Biochemist: The target is a bacterial type 11 methyltransferase, with this sequence: MMKSLDLGCGAYPKNPFDADFLYGVDIRDDIDKNVKKSDLVTEALPFDDNYFDFVTAFDVIEHIPRIIYAPNRIYPFVNLMNEIYRVLKNGGKFLSHTPAYPYAEAFRDPTHVNIITNETFPLYFDDQNRLANMYGFNGSFRIESQQWYGPHLISILVKN

The starting minibinder is: DDEEREEARDELAELLEELRAAGVEVYVTLDDTSADAISAPIRVLRWLRENDPDFAAYARQRR

A model of the two together, with the target as the first chain:
């Protein structure tokens, strides 16, 4: 039985992999839709290690700050990537859907604070280059695919 | 196997042609050529076509 988690899901968690059990996290909970309250910037995901076959983020990661001081310096995007890695099963997949460089859609929303490029995942969160390790990323993803859908970059990463 | 891989490649090519004909700009870069790796973007693109509230807006803008 496959389980999927949709991050920042709003009212309706998304299930593009058609998993048997669908979960969501958002800043507002919804027990009827299996949505737990979680602040993706400041909190760990409220799930056990190796729980999900899939984790999805639709138009969410562009809102996750790269660096904040609260009061000491932390790296919320790297921290979130660590949590995604932690809750995924080995062989599990993370799907990121985000407006990305060079499209205006990545920049124009005043709440977009994390601009992704097609190099972000392959250089920083991968199993070869691993550049985010210097910022505390402890995971290792294989980049399965990246694709453009209009102005959105869609990245599929596999937990090694 | 090789047959599954080729079927997935053909299916992806058809889907990309359909999306482009509808005015959606799509490109795919694959690191892994296994059938499973090719099938993942197919599933996701089909899901987006059926579920993305912006799909009709993309097609309209391309006219």
């Amino acid at each position: 039985m496959m389980k999927s988690l949709d991050l920042g899901c709003g009212a309706y968690p998304k299930n593009p992999f058609d998993a048997d059990f669908l979960y969501g996290v958002d800043i507002r909970d919804d027990i009827d839709k299996n949505v737990k309250k979680s602040d993706l910037v400041t909190e760990a995901l409220p799930f056990d290690d190796n729980y999900f076959d899939f984790v999805t983020a639709f138009d969410v990661i562009e809102h996750i700050p790269r660096i904040i001081y609260a009061p000491n310096r932390i790296y919320p995007f790297v921290n979130l990537m660590n949590e995604i890695y932690r809750v995924l099963k080995n062989g599990g997949k993370f799907l990121s859907h985000t407006p990305a460089y060079p499209y205006a859609e990545a920049f124009r929303d005043p709440t977009h604070v994390n601009i992704i490029t097609n190099e972000t995942f392959p250089l920083y969160f991968d199993d070869q280059n691993r550049l985010a390790n210097m910022y505390g990323f402890n995971g290792s993803f294989r980049i399965e695919s990246q694709q453009w859908y209009g102005p959105h970059l869609i990245s599929i990463l596999v937990k090694n | 196997d090789d047959e599954e891989r080729e079927e997935a490649r053909d299916e992806l090519a058809e889907l990309l042609e359909e999306l482009r004909a509808a005015g959606v700009e799509v490109y795919v870069t694959l690191d892994d050529t296994s059938a499973d790796a090719i099938s993942a973007p197919i599933r996701v693109l089909r899901w987006l076509r059926e579920n993305d509230p912006d799909f009709a807006a993309y097609a309209r803008q391309r006219r």

Structural biologist: All the structures and binding effects we discuss are inferred by computation, not measured.

Biochemist: The first variant puts A37K into the binder's second helix, where the alanine rests against the target's E144. What happens?

Structural biologist: Predicted binding is reduced, so the starting design remains the current lead. Lysine beside glutamate might suggest a salt bridge, but this variant cannot be placed reliably on the target. The long side chain may lack room, though there are no dependable contacts to confirm that.

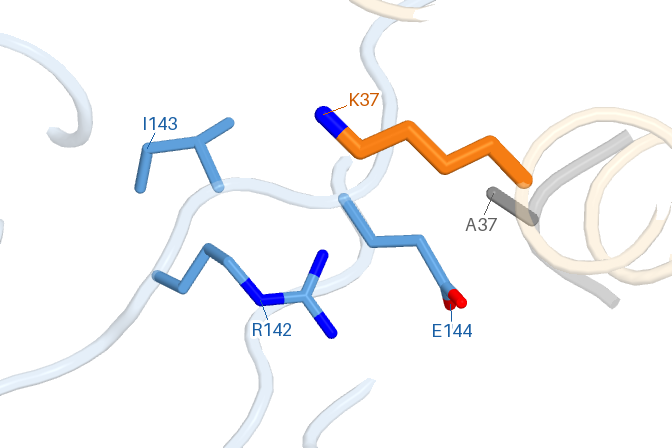
Binder substitution A37K, with the old side chain in gray, the new one in orange, and target residues R142, I143 and E144 in blue. The close-ups each come from a single predicted structure, whose polar contacts are dashed; the text follows the consensus of the predictions, so the two can differ.

Biochemist: What about Y27S with A40T? In the binder's strand, Y27 lies against target W148 and shares a backbone hydrogen bond with it. A40, in the second helix, only grazes target K93, E144 and I156.

Structural biologist: The pair brings a large predicted gain and becomes the current lead. S27 keeps the backbone bond without the ring contact, while T40 meets target F17 and I156 and hydrogen-bonds to K93 and E144. Binder V44 and L45 lose contact with target F17 and Q147, respectively. Threonine's methyl and hydroxyl plausibly suit this partly nonpolar, partly charged patch, but neither substitution can be credited alone.

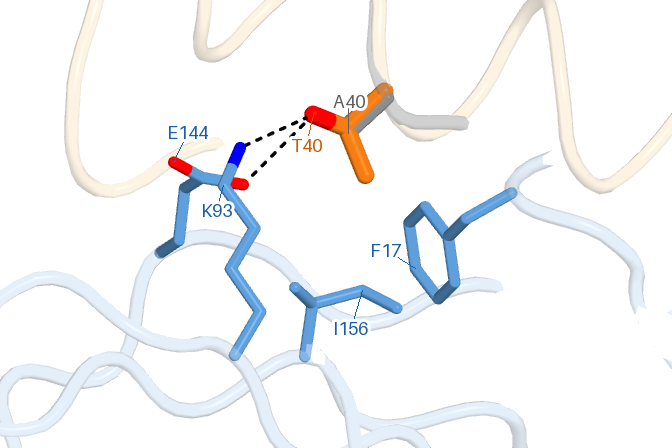
Binder substitution A40T with target residues F17, K93, E144 and I156.

Biochemist: Binder loop residue E25 hydrogen-bonds to target Y103 and, backbone to backbone, to G150. How does E25Y fare?

Structural biologist: Predicted binding is essentially unchanged, and E25 stays. The tyrosine retains the backbone bond and trades the link to target Y103 for contact with W148. Those side-chain interactions may be of similar worth, or both may matter little.

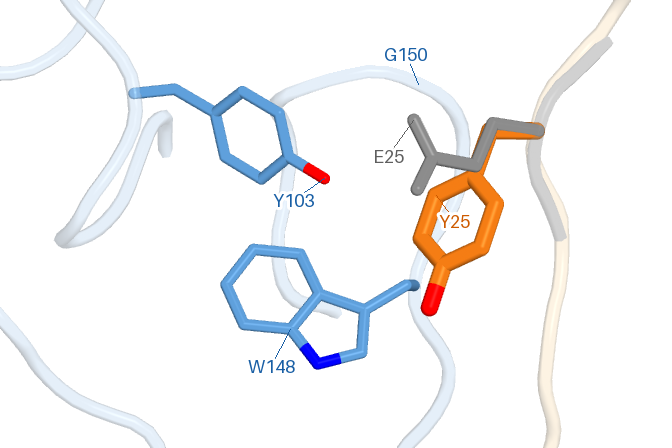
Binder substitution E25Y beside target Y103, W148 and G150.

Biochemist: In the binder's second helix, R43 leans on target F17. What does R43Q do?

Structural biologist: The modelled interaction is about as strong as before, so the substitution is not kept. Glutamine still touches F17 and adds a hydrogen bond to the backbone of target P16, while binder V44 regains F17. The positive charge appears dispensable here.

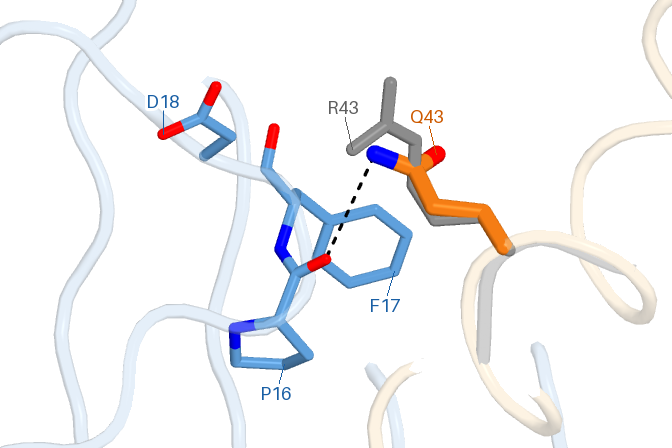
Binder substitution R43Q with the target's P16, F17 and D18.

Biochemist: Suppose S27H and D32E come together. Binder S27 has its backbone bond to target W148, and D32, in a loop, forms a salt bridge with target R142 while sitting near the similarly charged E144.

Structural biologist: That gives a predicted loss, and the current lead stands. H27 keeps the backbone bond and adds side-chain contact with W148, but E32 has no persistent partner. Binder D31 takes over the bridge to R142, L45 regains target Q147, and T40 loses its bond to target E144. The longer glutamate may fit this loop poorly, although the histidine could also be responsible.

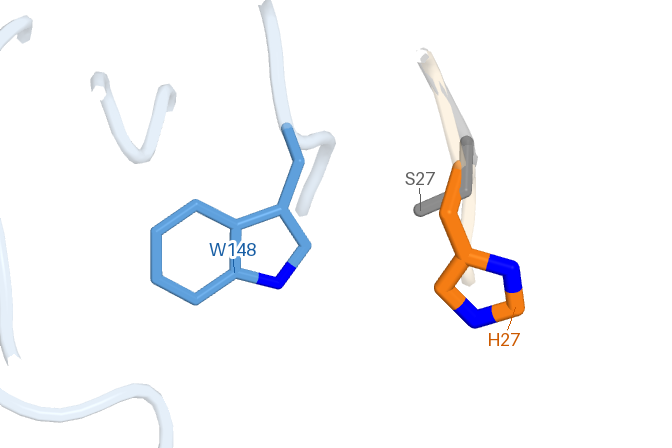
Binder substitution S27H next to target W148.

Biochemist: L19, in the binder's first helix, touches target Y149. And if the variant is L19I?

Structural biologist: There is no appreciable predicted gain or loss, so leucine remains. Isoleucine reaches the same tyrosine, which suggests that this contact tolerates different branching in a nonpolar side chain of the same size.

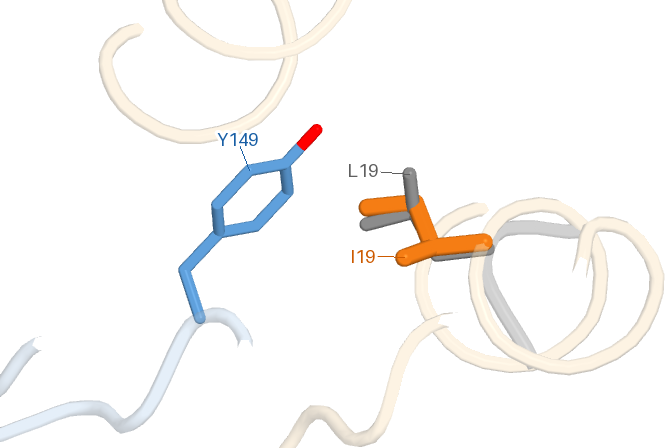
Binder substitution L19I and target Y149.

Biochemist: How about V24M with E25P in the binder loop? V24 sits against target Y149, and E25 has its bonds to target Y103 and G150.

Structural biologist: Predicted binding stays about level, and neither is carried forward. M24 still meets Y149. P25 preserves the backbone bond to G150, as proline can through its carbonyl, but not the bond to Y103. Binder Y58 also parts from target H152. As with E25Y, the glutamate side chain seems replaceable.

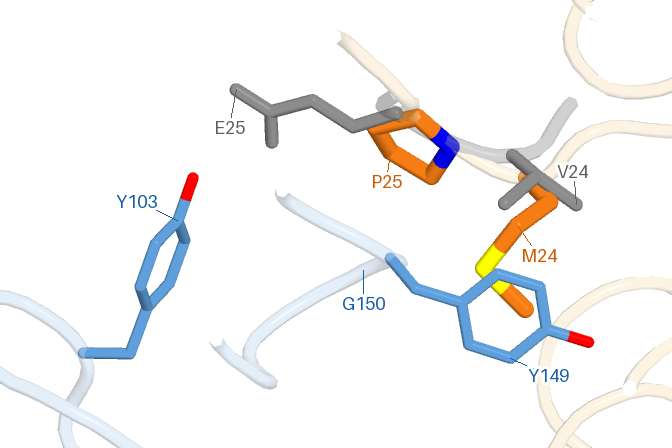
Binder substitutions E25P and V24M with target Y103, Y149 and G150.

Biochemist: L45, in the binder's second helix, also contacts target Y149. What comes of L45V?

Structural biologist: A large predicted loss, so L45 is retained. No trustworthy bound arrangement emerges, leaving the cause uncertain. Valine is shorter and branches close to the backbone, so it may both fall short of the tyrosine and suit the helix less well.

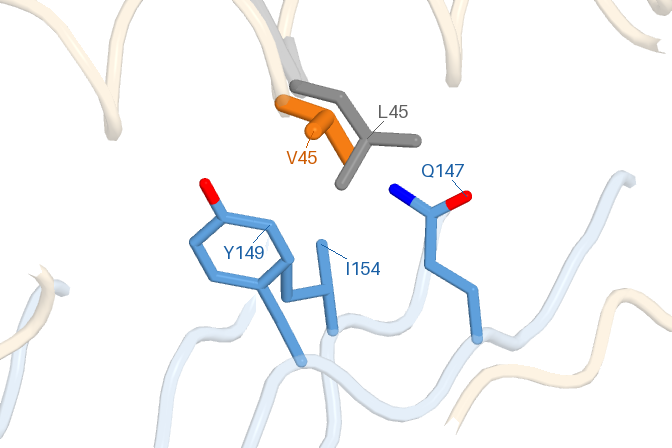
Binder substitution L45V with target Q147, Y149 and I154.

Biochemist: What does V24M do by itself, replacing the loop valine that touches target Y149?

Structural biologist: It leaves predicted binding much the same, and the current lead keeps valine. Methionine maintains the Y149 contact, and a salt bridge appears elsewhere between binder R62 and target E105, without evident benefit. Either nonpolar residue seems adequate here.

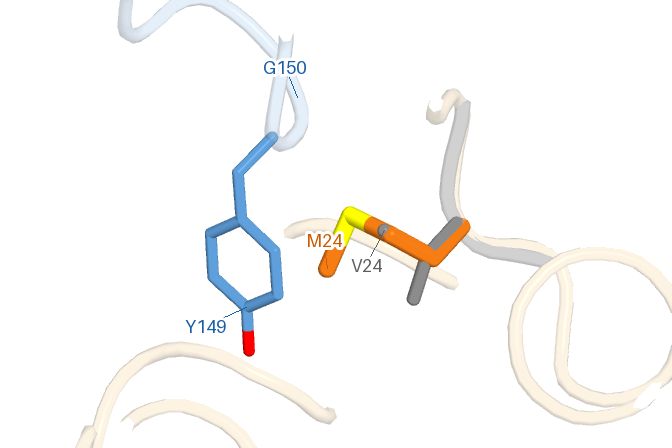
Binder substitution V24M beside target Y149 and G150.

Biochemist: Q61, in the binder's third helix, has no lasting contact with the target. What is the effect of Q61R?

Structural biologist: The modelled interaction hardly changes, so Q61 stays. Arginine only brushes target E105 and P151, probably too lightly for its charge to be useful.

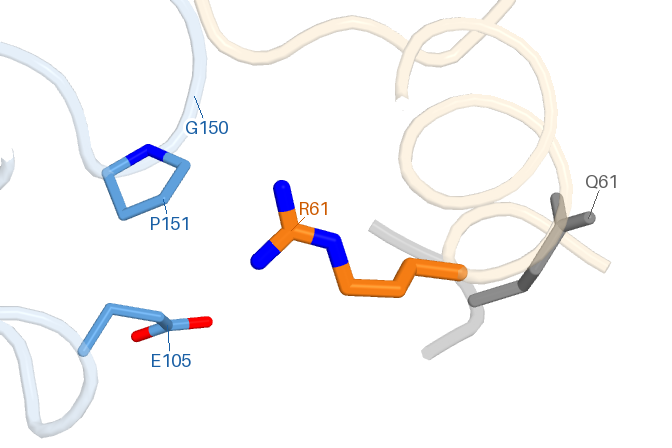
Binder substitution Q61R with target E105, G150 and P151.

Biochemist: Binder F55 lies in a loop, against target Y149. How does F55M turn out?

Structural biologist: Predicted binding is improved, making this the current lead. Methionine touches the same tyrosine, while binder Y58 loses contact with target H152. A flexible side chain might settle around Y149 more easily than a rigid ring, but the contacts themselves don't explain the gain.

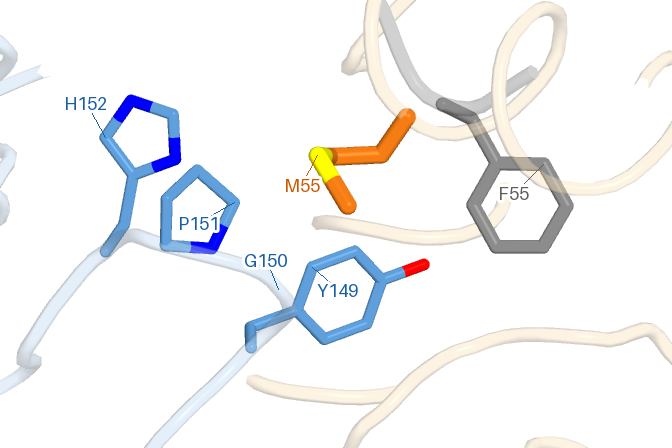
Binder substitution F55M with target Y149, G150, P151 and H152.

Biochemist: In the binder's second helix, P41 rests on target Q147. What follows from P41A?

Structural biologist: The modelled interaction gets stronger, and A41 joins the current lead. Alanine scarcely reaches Q147, but contacts shift around it: binder D31, D32 and V44 now lie against target I143, E144 and F17, respectively. Binder T40 gives up its F17 contact and its hydrogen bond to E144. Removing proline's backbone constraint may let the helix seat itself better.

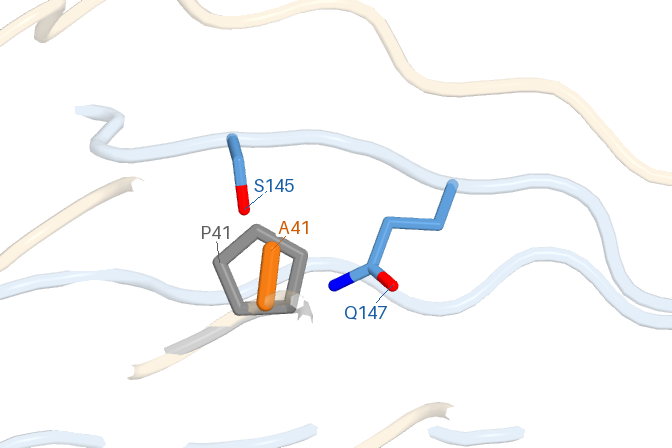
Binder substitution P41A near target S145 and Q147.

Biochemist: Now take L19Y with A41N. Binder L19 contacts target Y149, and A41 has that faint contact with target Q147.

Structural biologist: Predicted binding is sharply reduced, and both are dropped. Y19 still meets Y149, and N41 hydrogen-bonds to target S145 and Q147. Binder V26, W47 and Y58 gain contacts, whereas V24, E25 and D31 lose theirs with target Y149, Y103 and I143, respectively. Either larger residue could be disturbing the fit, and their effects can't be separated. Added hydrogen bonds do not guarantee a predicted gain.

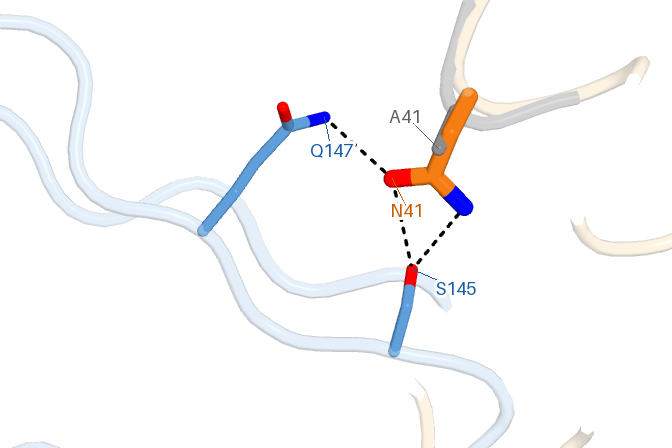
Binder substitution A41N near target S145 and Q147.

Biochemist: L48, in the binder's second helix, nestles among target H97, Y149 and I154. What about L48F?

Structural biologist: The modelled interaction gets much weaker, so leucine stays. Phenylalanine keeps those neighbours and also reaches target F58, so no missing contact accounts for the result. My inference is that the ring is too bulky or rigid for a space that leucine already fills.

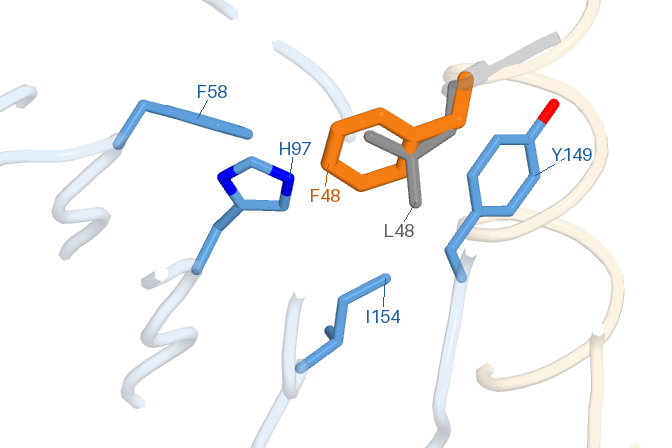
Binder substitution L48F among target F58, H97, Y149 and I154.

Biochemist: Just past the binder's strand, loop residue D31 touches target I143 and shares a backbone hydrogen bond with E144. What happens with D31Y?

Structural biologist: There is a predicted gain, and this variant becomes the current lead. Tyrosine keeps the backbone bond, spreads across target P122, I143, E144, S145 and Q146, and hydrogen-bonds to Q146. Binder E25 lies less closely against target Y103. The ring probably covers surface that aspartate cannot, and removing a negative charge near E144 may also help.

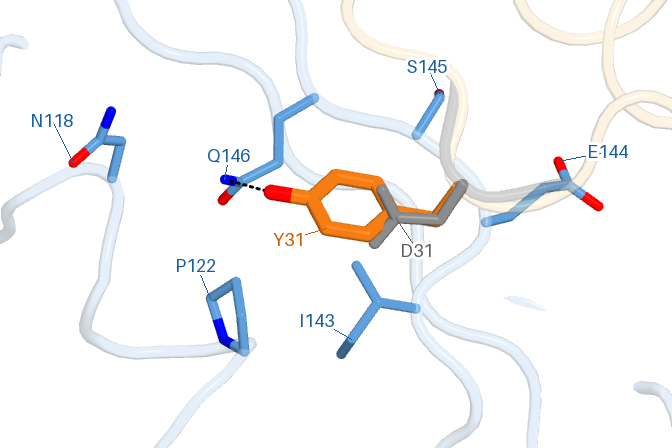
Binder substitution D31Y with target N118, P122, I143, E144, S145 and Q146.

Biochemist: In that design, binder L45 contacts both Q147 and Y149 of the target. How does L45K compare?

Structural biologist: Predicted binding is reduced, so the current lead holds. Lysine stays against Q147 and hydrogen-bonds to the backbone of target W148, but leaves Y149, which binder V26 now touches. Binder T40 and V44 also lose target I156 and F17, respectively. Together with L45V, this suggests that the position needs both leucine's reach and its nonpolar tip.

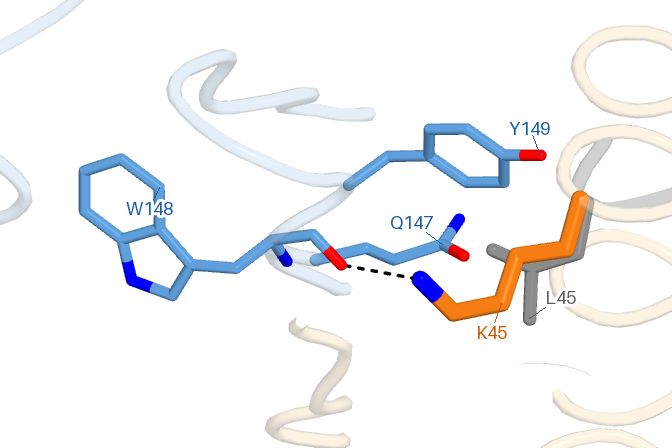
Binder substitution L45K with target Q147, W148 and Y149.

Biochemist: Which design comes out best overall?

Structural biologist: The one carrying Y27S, D31Y, A40T, P41A and F55M, which shows a large predicted gain over the start and a confidently modelled interface. Its sequence is: DDEEREEARDELAELLEELRAAGVEVSVTLYDTSADAISTAIRVLRWLRENDPDMAAYARQRR

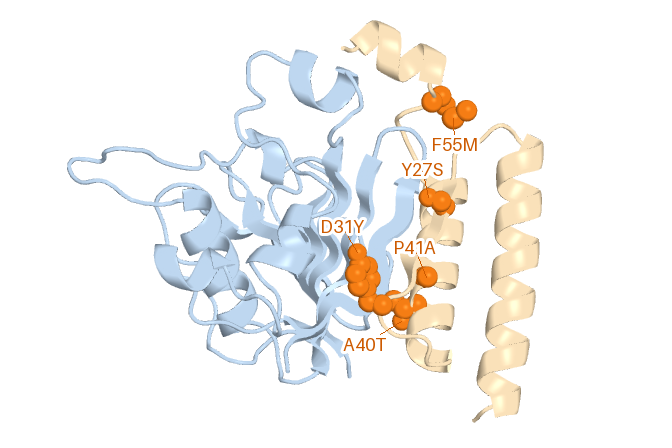
The final complex, with the target in pale blue, the binder in pale orange, and side chains that differ from the start as orange spheres.

Biochemist: So what does this target want from a binder?

Structural biologist: The predictions favor backbone pairing along the target's strand edge, with binder positions 25, 27, 29 and 31 bonding to target G150, W148, Q146 and E144. The side chain at 25 can vary, while tyrosine at 31 adds broad coverage. Nearby, binder D32 and D36 form salt bridges with target R142 and K93.

They also favor nonpolar side chains around target Y149, supplied by binder L19, V24, L45 and L48. Positions 19 and 24 accept conservative changes, 45 and 48 do best as leucine among the residues tried, and methionine is preferred to phenylalanine at 55. Binder V44 and W47 extend the interface over target P16, F17, F58 and L95, though no variant tests them.

Earlier in the second helix, the favored residues are small: alanine at 37 and 41, and threonine at 40, whose benefit is seen only together with serine at 27. The predictions argue against lysine at 37 or 45, valine at 45 and phenylalanine at 48, as well as the pairs S27H with D32E and L19Y with A41N. On this surface, they appear to reward a good fit more than extra bulk or extra polar contacts.